# Designing a nanobody against YbeD

The target was YbeD, a proposed lipoate regulatory protein from a Candidatus Manganitrophaceae bacterium. The binder was a 122-residue nanobody, numbered here sequentially rather than by an antibody scheme. All structures and outcomes below were computed, not measured.

Target sequence: MNLDDTDQRVLFTYPCEWTYKVIGYQESAIRQAISELVTEKSFEVSFSNKSSTKKYVSLSLDLVLENEEEREAIYMALKQHPAIKMVL

Starting nanobody: QVQLQESGGGLVQPGGSLRLSCSASGSTDNIYTMGWYRQALGKQRELVANINSDGYTTYIDSVKGRFTISRDNAKNMVYLQMNSLKPEDTAVYFCNALAPSPDNPYRYDPYWGQGTQVTVSS

Folding the sequences together gives this model.
Amino acid sequence: MNLDDTDQRVLFTYPCEWTYKVIGYQESAIRQAISELVTEKSFEVSFSNKSSTKKYVSLSLDLVLENEEEREAIYMALKQHPAIKMVL
Amino acid sequence: QVQLQESGGGLVQPGGSLRLSCSASGSTDNIYTMGWYRQALGKQRELVANINSDGYTTYIDSVKGRFTISRDNAKNMVYLQMNSLKPEDTAVYFCNALAPSPDNPYRYDPYWGQGTQVTVSS
């Protein structure tokens, strides 16, 4: 069962705590990208995981989101940055 | 708490130069990044240049080769040298800093200055 089924939609109540998993090749480059893009609110960044092939690193970006528009804007900004390969 | 104060904005003709300065005061230990952002009329605020505590710099493509960011950690100052100014560089320029939260040293809080107007016009 995936969350996109019509009878299992996930609804978020804002403001809410949110975690993006931000994946790329170099931790320092990912941290720098986040600092350039997340400029309007407080955030934490911590090491999350390294892939089994050790090619990718995953960082957790934690912040409080005020609404869906903000969540999508941050997601799109992160996704489009050259240092970032995937955002979950 | 960090307080930021910009200076150096003004009116300049195309091809001219300006140097922006930003002074940080307050809890300035461990400021991670300082940077310059700009907002032209009717536009979203955009990165211009950023510099972290290690001296690593980032620039948007439209200013590369014309603008230089530098940082004096002893004075808690960041500078933006703007050369070969063009009308499209007209904007309010804001200083930004990221610093650890007073309550949680693992969380970074953003701080913004009031902005300084730069106008490039004949």
């Amino acid at each position: 069962m995936n969350l996109d089924d019509t009878d299992q939609r996930v609804l978020f109540t804002y403001p809410c705590e949110w975690t993006y998993k931000v994946i790329g090749y170099q931790e320092s480059a990912i941290r720098q990208a986040i600092s350039e893009l997340v400029t309007e609110k407080s955030f934490e960044v911590s090491f999350s995981n390294k892939s089994s092939t050790k090619k990718y690193v995953s960082l957790s970006l934690d912040l409080v989101l005020e609404n869906e528009e903000e969540r999508e804007a941050i997601y799109m900004a992160l996704k489009q940055h050259p240092a970032i390969k995937m955002v979950l | 708490q960090v307080q930021l104060q910009e200076s150096g904005g003004g009116l300049v003709q195309p091809g001219g130069s300006l140097r922006l300065s930003c002074s940080a005061s307050g809890s300035t230990d461990n400021i991670y990044t300082m940077g310059w952002y700009r907002q032209a009329l009717g536009k979203q605020r955009e990165l211009v240049a950023n510099i972290n505590s290690d001296g690593y710099t980032t620039y948007i493509d439209s200013v590369k080769g014309r603008f230089t960011i530098s940082r004096d950690n002893a004075k808690n100052m960041v500078y933006l040298q703007m050369n070969s100014l063009k009308p499209e560089d007209t904007a309010v320029y804001f200083c930004n800093a990221l610093a650890p939260s007073p309550d949680n040293p693992y969380r970074y809080d953003p701080y913004w200055g009031q902005g300084t107007q730069v106008t490039v016009s004949s």

The site on the target ran from a helix (S28, R31, Q32, S35, E36) through a loop (V38 to S42) into a strand (F43 to S46). Each round made substitutions in the incumbent, the best design up to that point.

## Round 1: T33->Q

The binder's T33, in CDR1, only grazed the target's Q32 and S35. The predicted effect of T33->Q on binding was unfavorable. The glutamine hydrogen-bonded to both residues, so the contacts did not explain the setback. Burying a flexible polar side chain may have cost more than those bonds repaid.

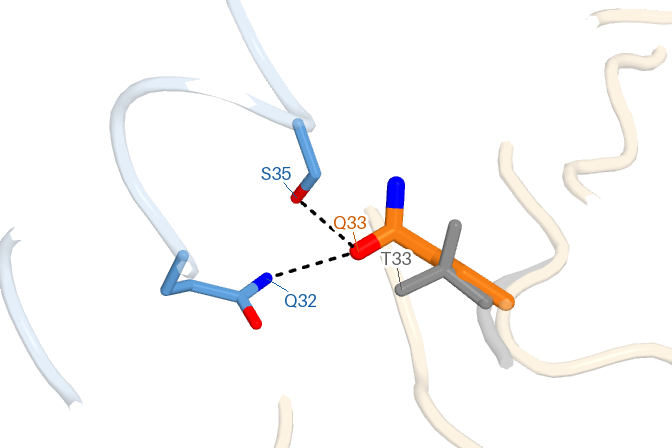
T33->Q beside the target's Q32 and S35, with the old side chain gray, the new one orange and target residues blue. The close-ups each come from a single predicted structure, whose polar contacts are dashed; some don't hold up in repeat predictions, and the text doesn't count them.

## Round 2: L98->F

The binder's L98, in CDR3, rested against the target's S35 and F43. The L98->F variant was expected to bind more strongly, and it became the incumbent. The ring kept both contacts and reached the target's T39, while the binder's Y32, T33 and N50 gained contacts along the helix. The benefit may have come from how the whole interface settled.

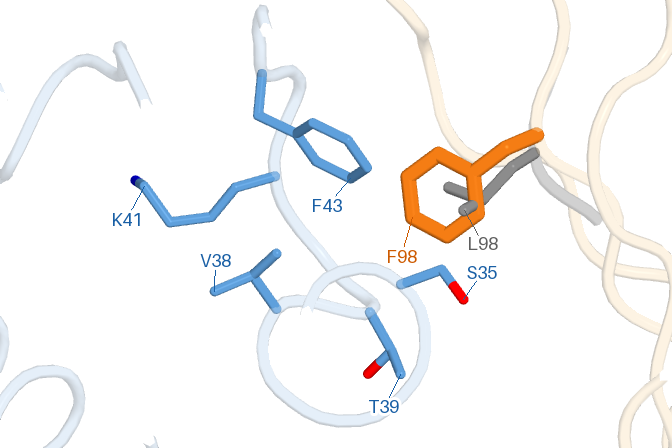
L98->F with the target's S35, V38, T39, K41 and F43.

## Round 3: F98->V

The binder's F98 now lay against the target's S35, T39 and F43. With F98->V, the modelled complex was about as tight, and phenylalanine stayed. Valine lost T39 but held S35 and F43, and some helix contacts were traded for others. This nonpolar spot apparently needed neither an aromatic ring nor great bulk.

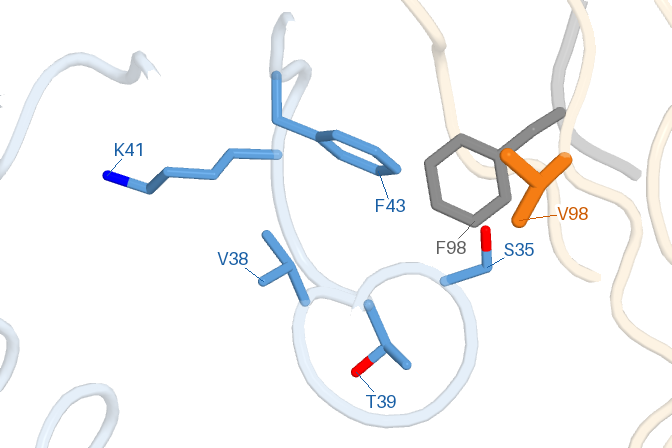
F98->V with the target's S35, V38, T39, K41 and F43.

## Round 4: Y32->E

The binder's Y32, in CDR1, leaned on the target's R31. For Y32->E, predicted binding was much weaker, and no reliable pose emerged. Glutamate might seem a natural partner for arginine, but it probably could not replace the tyrosine's broad packing surface.

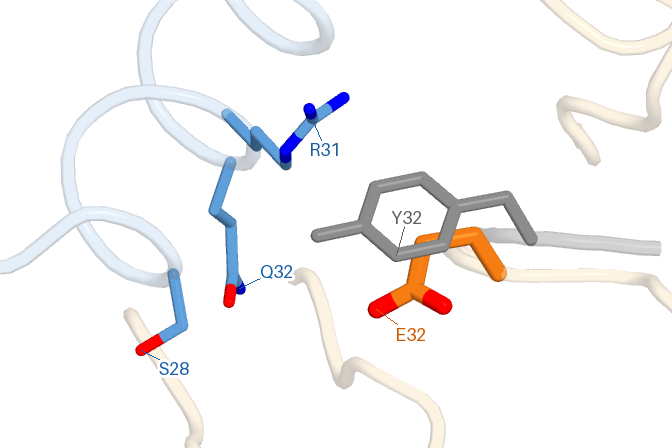
Y32->E near the target's S28, R31 and Q32.

## Round 5: N50->S

The binder's N50, in CDR2, hydrogen-bonded to the target's Q32, S35 and E36. The computed consequence of N50->S was a loss in binding. Serine still bonded to Q32 and E36 but no longer to S35, which the binder's T33 picked up. The binder's T58 also lost its bond to Q32, so the shorter side chain may have unsettled this polar network.

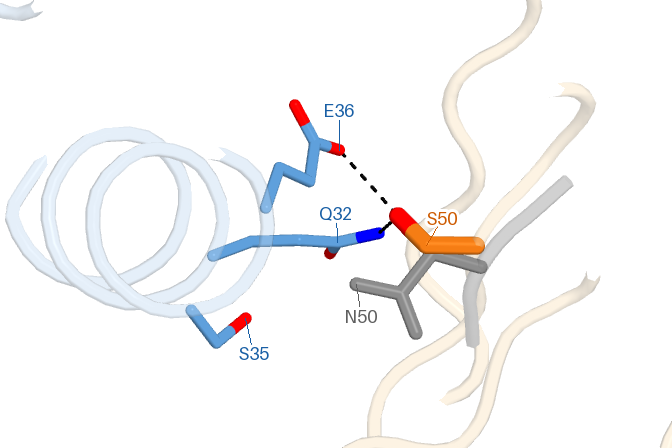
N50->S with the target's Q32, S35 and E36.

## Round 6: Y32->F, D109->N and P110->V

The binder's Y32 lay against the target's R31. In CDR3, D109 hydrogen-bonded to the target's S42, and P110 nestled against T39, E40 and K41. Introduced together, the substitutions were predicted to loosen binding greatly, leaving no dependable pose. A hydroxyl, a charge and a backbone-stiffening ring had all gone, and none could be blamed alone.

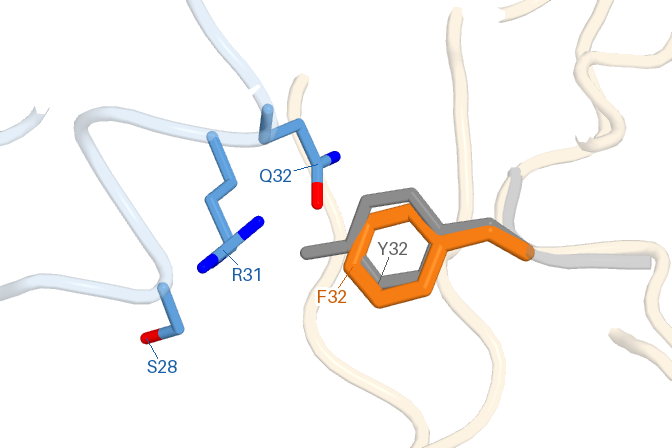
Y32->F laid onto the earlier design's pose, near the target's S28, R31 and Q32.

## Round 7: Y32->N

Y32->N again replaced the binder tyrosine that rested on the target's R31. The prediction for binding was strongly unfavorable. Asparagine made no lasting contact, and the binder's N50, F98 and Y108 lost their contacts with the target's S35, T39 and F43, respectively. A small polar residue here seemed to destabilize the interface well beyond its own neighborhood.

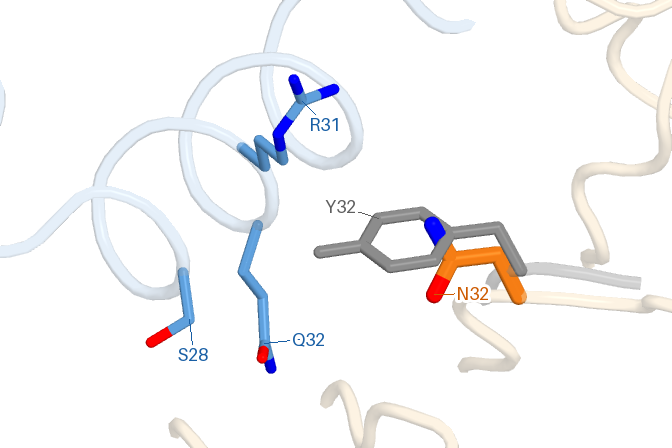
Y32->N near the target's S28, R31 and Q32.

## Round 8: N50->S, T57->P and F98->I

The binder's N50 bonded to the target's Q32, S35 and E36, its T57 in CDR2 just brushed Q32, and its F98 lay against S35, T39 and F43. The triple variant was expected to bind much more strongly and became the incumbent.

S50 bonded to the target's Q32 and E36, I98 packed against S35 and F43, and P57 made no steady contact. The binder's N52 gained a hold on Q32 while Y56 and T58 gave up contacts there, and its Y37 bonded to the backbone of E36. Proline may have stiffened CDR2, and isoleucine may have fitted more neatly, but neither was tested alone. N50->S had been a predicted loss by itself, so its company evidently mattered.

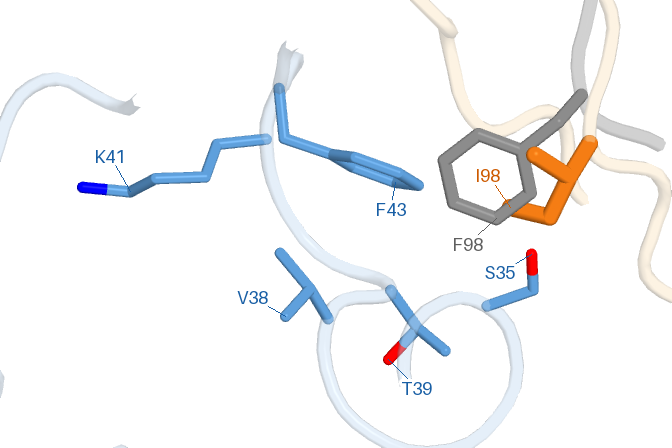
F98->I with the target's S35, V38, T39, K41 and F43.

## Round 9: N52->D, I98->F and R107->K

The binder's N52 hydrogen-bonded to the target's Q32, I98 touched S35 and F43, and R107 in CDR3 lay against S42 and E44. With all three replaced, the modelled complex was far looser and had no reliable pose. Aspartate brought negative charge toward a helix already carrying E36, and phenylalanine may no longer have suited the rearranged interface. The individual effects could not be separated.

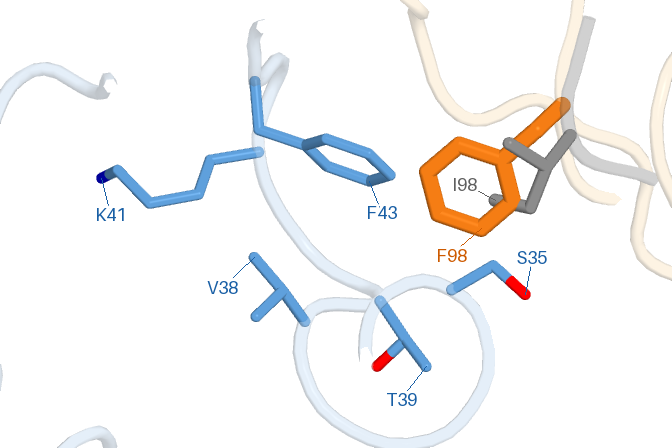
I98->F with the target's S35, V38, T39, K41 and F43.

## Round 10: S50->Q, R107->Q and Y108->F

The binder's S50 bonded to the target's Q32 and E36, and R107 touched S42 and E44. Its Y108 packed against the target's F43 and paired with it backbone to backbone. Predicted binding fell sharply, and no convincing pose was found. Crowding at position 50 and the loss of a positive charge near E44 were both plausible causes.

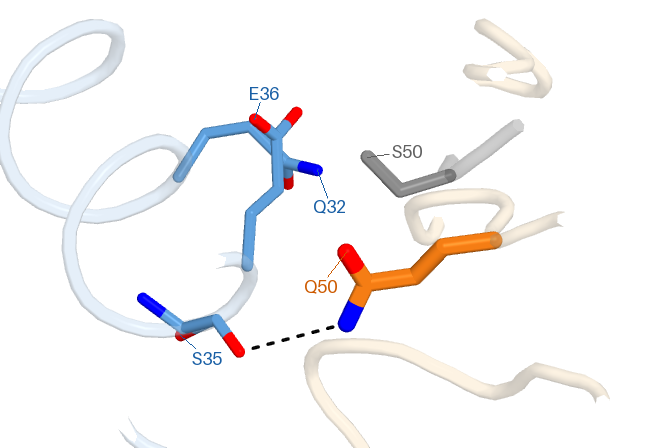
S50->Q with the target's Q32, S35 and E36.

## Round 11: S50->F, Y106->N and Y108->F

The binder's S50 bonded to the target's Q32 and E36, while Y106 and Y108 made backbone hydrogen bonds with the target's V45 and F43. The computed result was a large loss in binding.

Both backbone pairings survived. F50 pressed against S35 and E36 without serine's hydrogen bonds, and the binder's Y32, T33 and Y37 lost helix contacts. That pattern pointed toward the bulky ring at position 50, without isolating it.

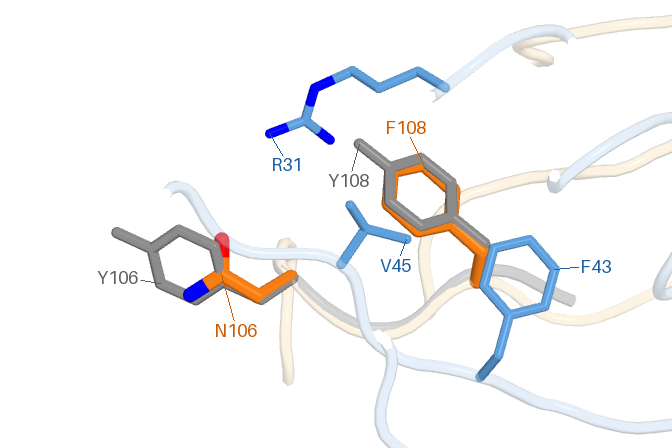
Y108->F and Y106->N with the target's R31, F43 and V45.

## Round 12: Y56->G

The binder's Y56, in CDR2, used its backbone to hydrogen-bond to the target's Q32. Placed in the incumbent, Y56->G was predicted to loosen binding greatly. The backbone bond remained, but the binder's S50 lost its bond to the target's E36. Glycine's flexibility may have let CDR2 slacken.

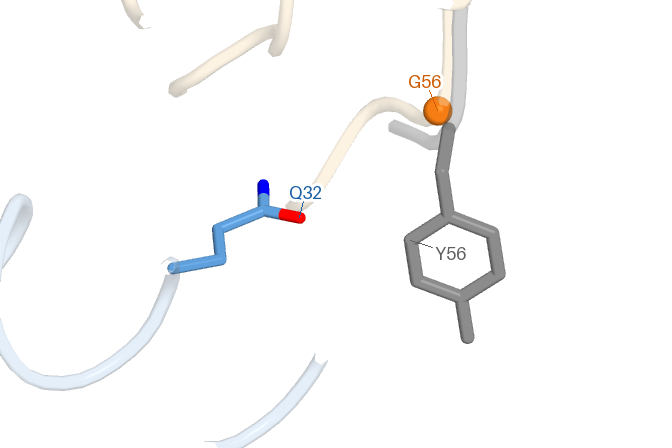
Y56->G beside the target's Q32.

## Round 13: Y106->K

The binder's Y106, in CDR3, paired backbone to backbone with the target's V45. Y106->K was predicted to be roughly neutral for binding, and tyrosine stayed. Lysine only skimmed the target's F43, E44 and V45, suggesting that neither the ring nor a steady backbone bond was essential at this end of the strand.

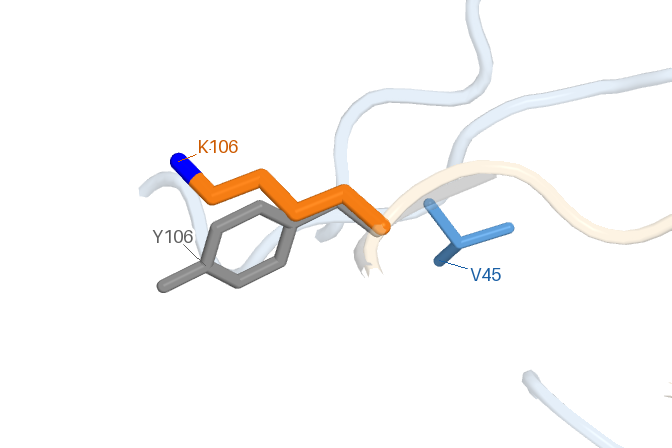
Y106->K beside the target's V45.

## Round 14: Y32->I

In this incumbent, the binder's Y32 lay against the target's R31 and hydrogen-bonded to the backbone of S28. The Y32->I variant was expected to bind about equally well and was not adopted. Isoleucine made only a glancing contact with the target's S35. Nonpolar bulk may have supported CDR1 where glutamate and asparagine could not, although those were tested in an earlier incumbent.

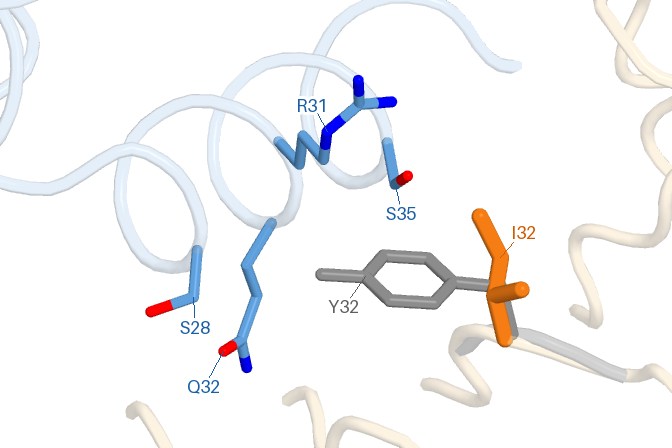
Y32->I with the target's S28, R31, Q32 and S35.

## Round 15: P100->I

The binder's P100, in CDR3, had no lasting contact with the target. With P100->I, the modelled complex was tighter, and the substitution was carried forward.

Isoleucine made no steady contact either. Instead, the binder's Y32 gained packing against the target's S35, Y106 reached S46, and Y108 hydrogen-bonded to R31. Removing proline's backbone constraint may have let CDR3 settle into a better shape.

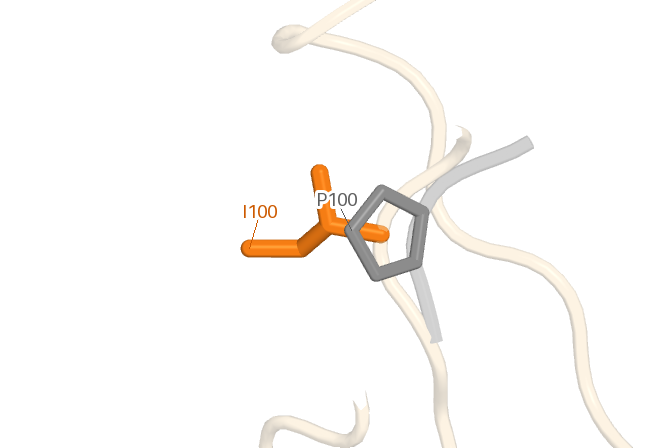
P100->I, with no target residue close enough to be drawn.

## Round 16: S50->T, N52->D and Y106->N

The binder's S50 bonded to the target's Q32 and E36, N52 bonded to Q32, and Y106 paired with V45 and touched S46. Together, the substitutions weakened predicted binding.

N106 kept its strand contacts, but T50 merely packed against E36 and D52 hardly reached Q32. Losing the hydrogen bonds from these CDR2 positions was the likeliest cause, though it was not tested separately.

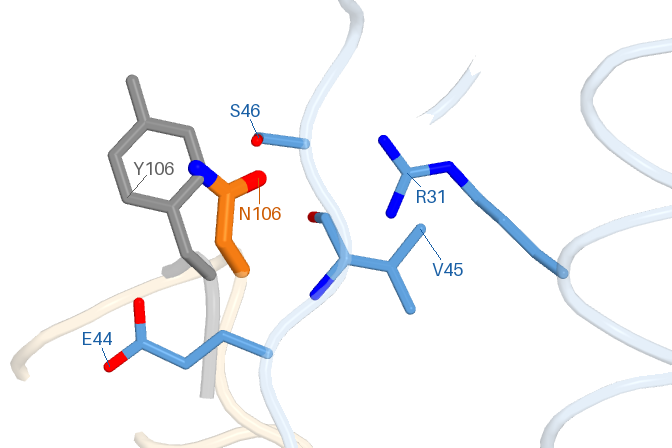
Y106->N with the target's R31, E44, V45 and S46.

## Round 17: I98->N, I100->P and R107->K

The binder's I98 packed against the target's S35 and F43, I100 had no steady contact, and R107 now hydrogen-bonded to S42. The computed effect on binding was a large loss.

N98 touched only F43, and K107 lay against S42 and E44 without the hydrogen bond. The contacts gained in round 15 vanished, consistent with proline's return. A polar amide at the nonpolar position 98 may have added to the cost.

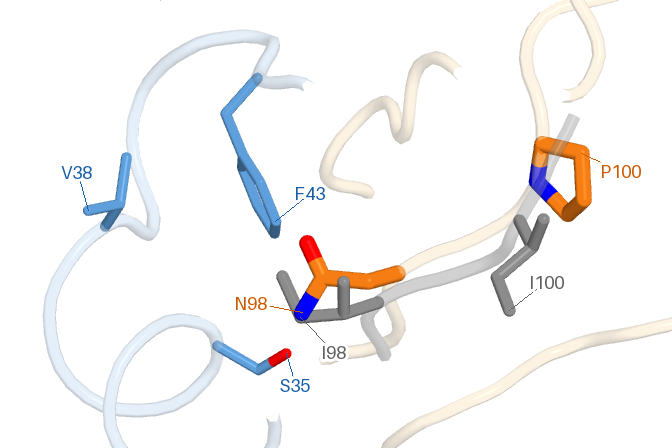
I98->N and I100->P with the target's S35, V38 and F43.

## Round 18: D109->G

The binder's D109 hydrogen-bonded to the target's S42. On its own, D109->G was predicted to loosen binding drastically, and no trustworthy pose remained. Glycine removed the hydrogen-bonding side chain and added flexibility next to the strand-pairing Y108, and either could have unseated CDR3.

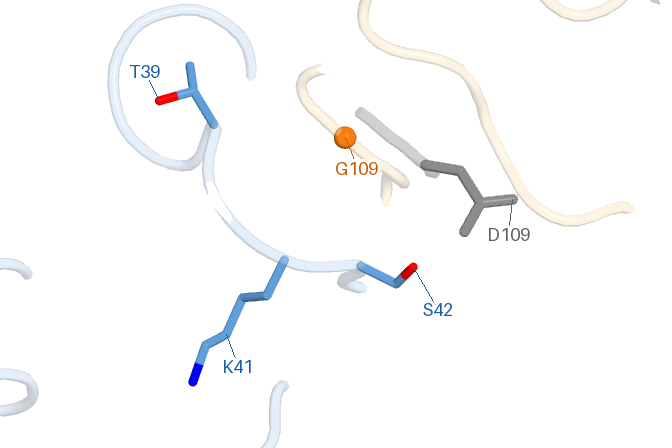
D109->G laid onto the earlier design's pose, near the target's T39, K41 and S42.

## Round 19: S50->Y

The binder's S50 hydrogen-bonded to the target's Q32 and E36. The prediction for S50->Y was unfavorable for binding. Tyrosine packed against both residues but bonded to neither, and the binder's Y32, T33 and Y56 lost helix contacts. The ring was probably too large for this polar spot.

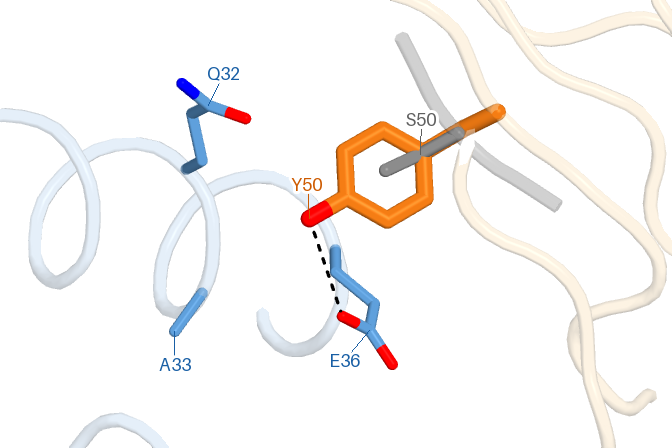
S50->Y with the target's Q32, A33 and E36.

## The final design

The best design came from round 15 and differed from the start by N50->S, T57->P, L98->I and P100->I. It was predicted to bind far better than the starting nanobody, with a confidently modelled interface.

Final nanobody: QVQLQESGGGLVQPGGSLRLSCSASGSTDNIYTMGWYRQALGKQRELVASINSDGYPTYIDSVKGRFTISRDNAKNMVYLQMNSLKPEDTAVYFCNAIAISPDNPYRYDPYWGQGTQVTVSS

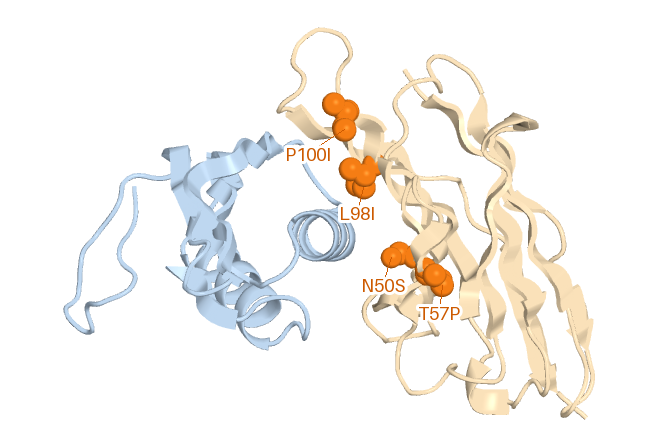
The whole final complex, with the target pale blue, the binder pale orange and the side chains that differ from the start as orange spheres.

## What this target wants from a binder

Along the helix, the predictions favored small polar side chains facing the target's Q32 and E36: the binder's S50, N52 and T58. Serine at 50 was favored only once P57 and I98 accompanied it, and every larger replacement after that belonged to a lower-ranked design. Binder position 32 suited tyrosine, with isoleucine tolerated, while position 98 suited a hydrophobic side chain between the target's S35 and F43.

Along the loop and strand, the favored design paired the binder's Y108 backbone with the target's F43, bonded R107 and D109 to S42, and packed P110 against T39 and K41. Framework residues, never varied, added Y37 and W112 against the target's T39 and a salt bridge from R45 to E40. Binder position 106 tolerated lysine, and position 100 favored isoleucine over proline despite making no steady contact.

The predictions argued against glycine at binder positions 56 and 109, glutamate or asparagine at 32, glutamine at 33 and aromatic bulk at 50.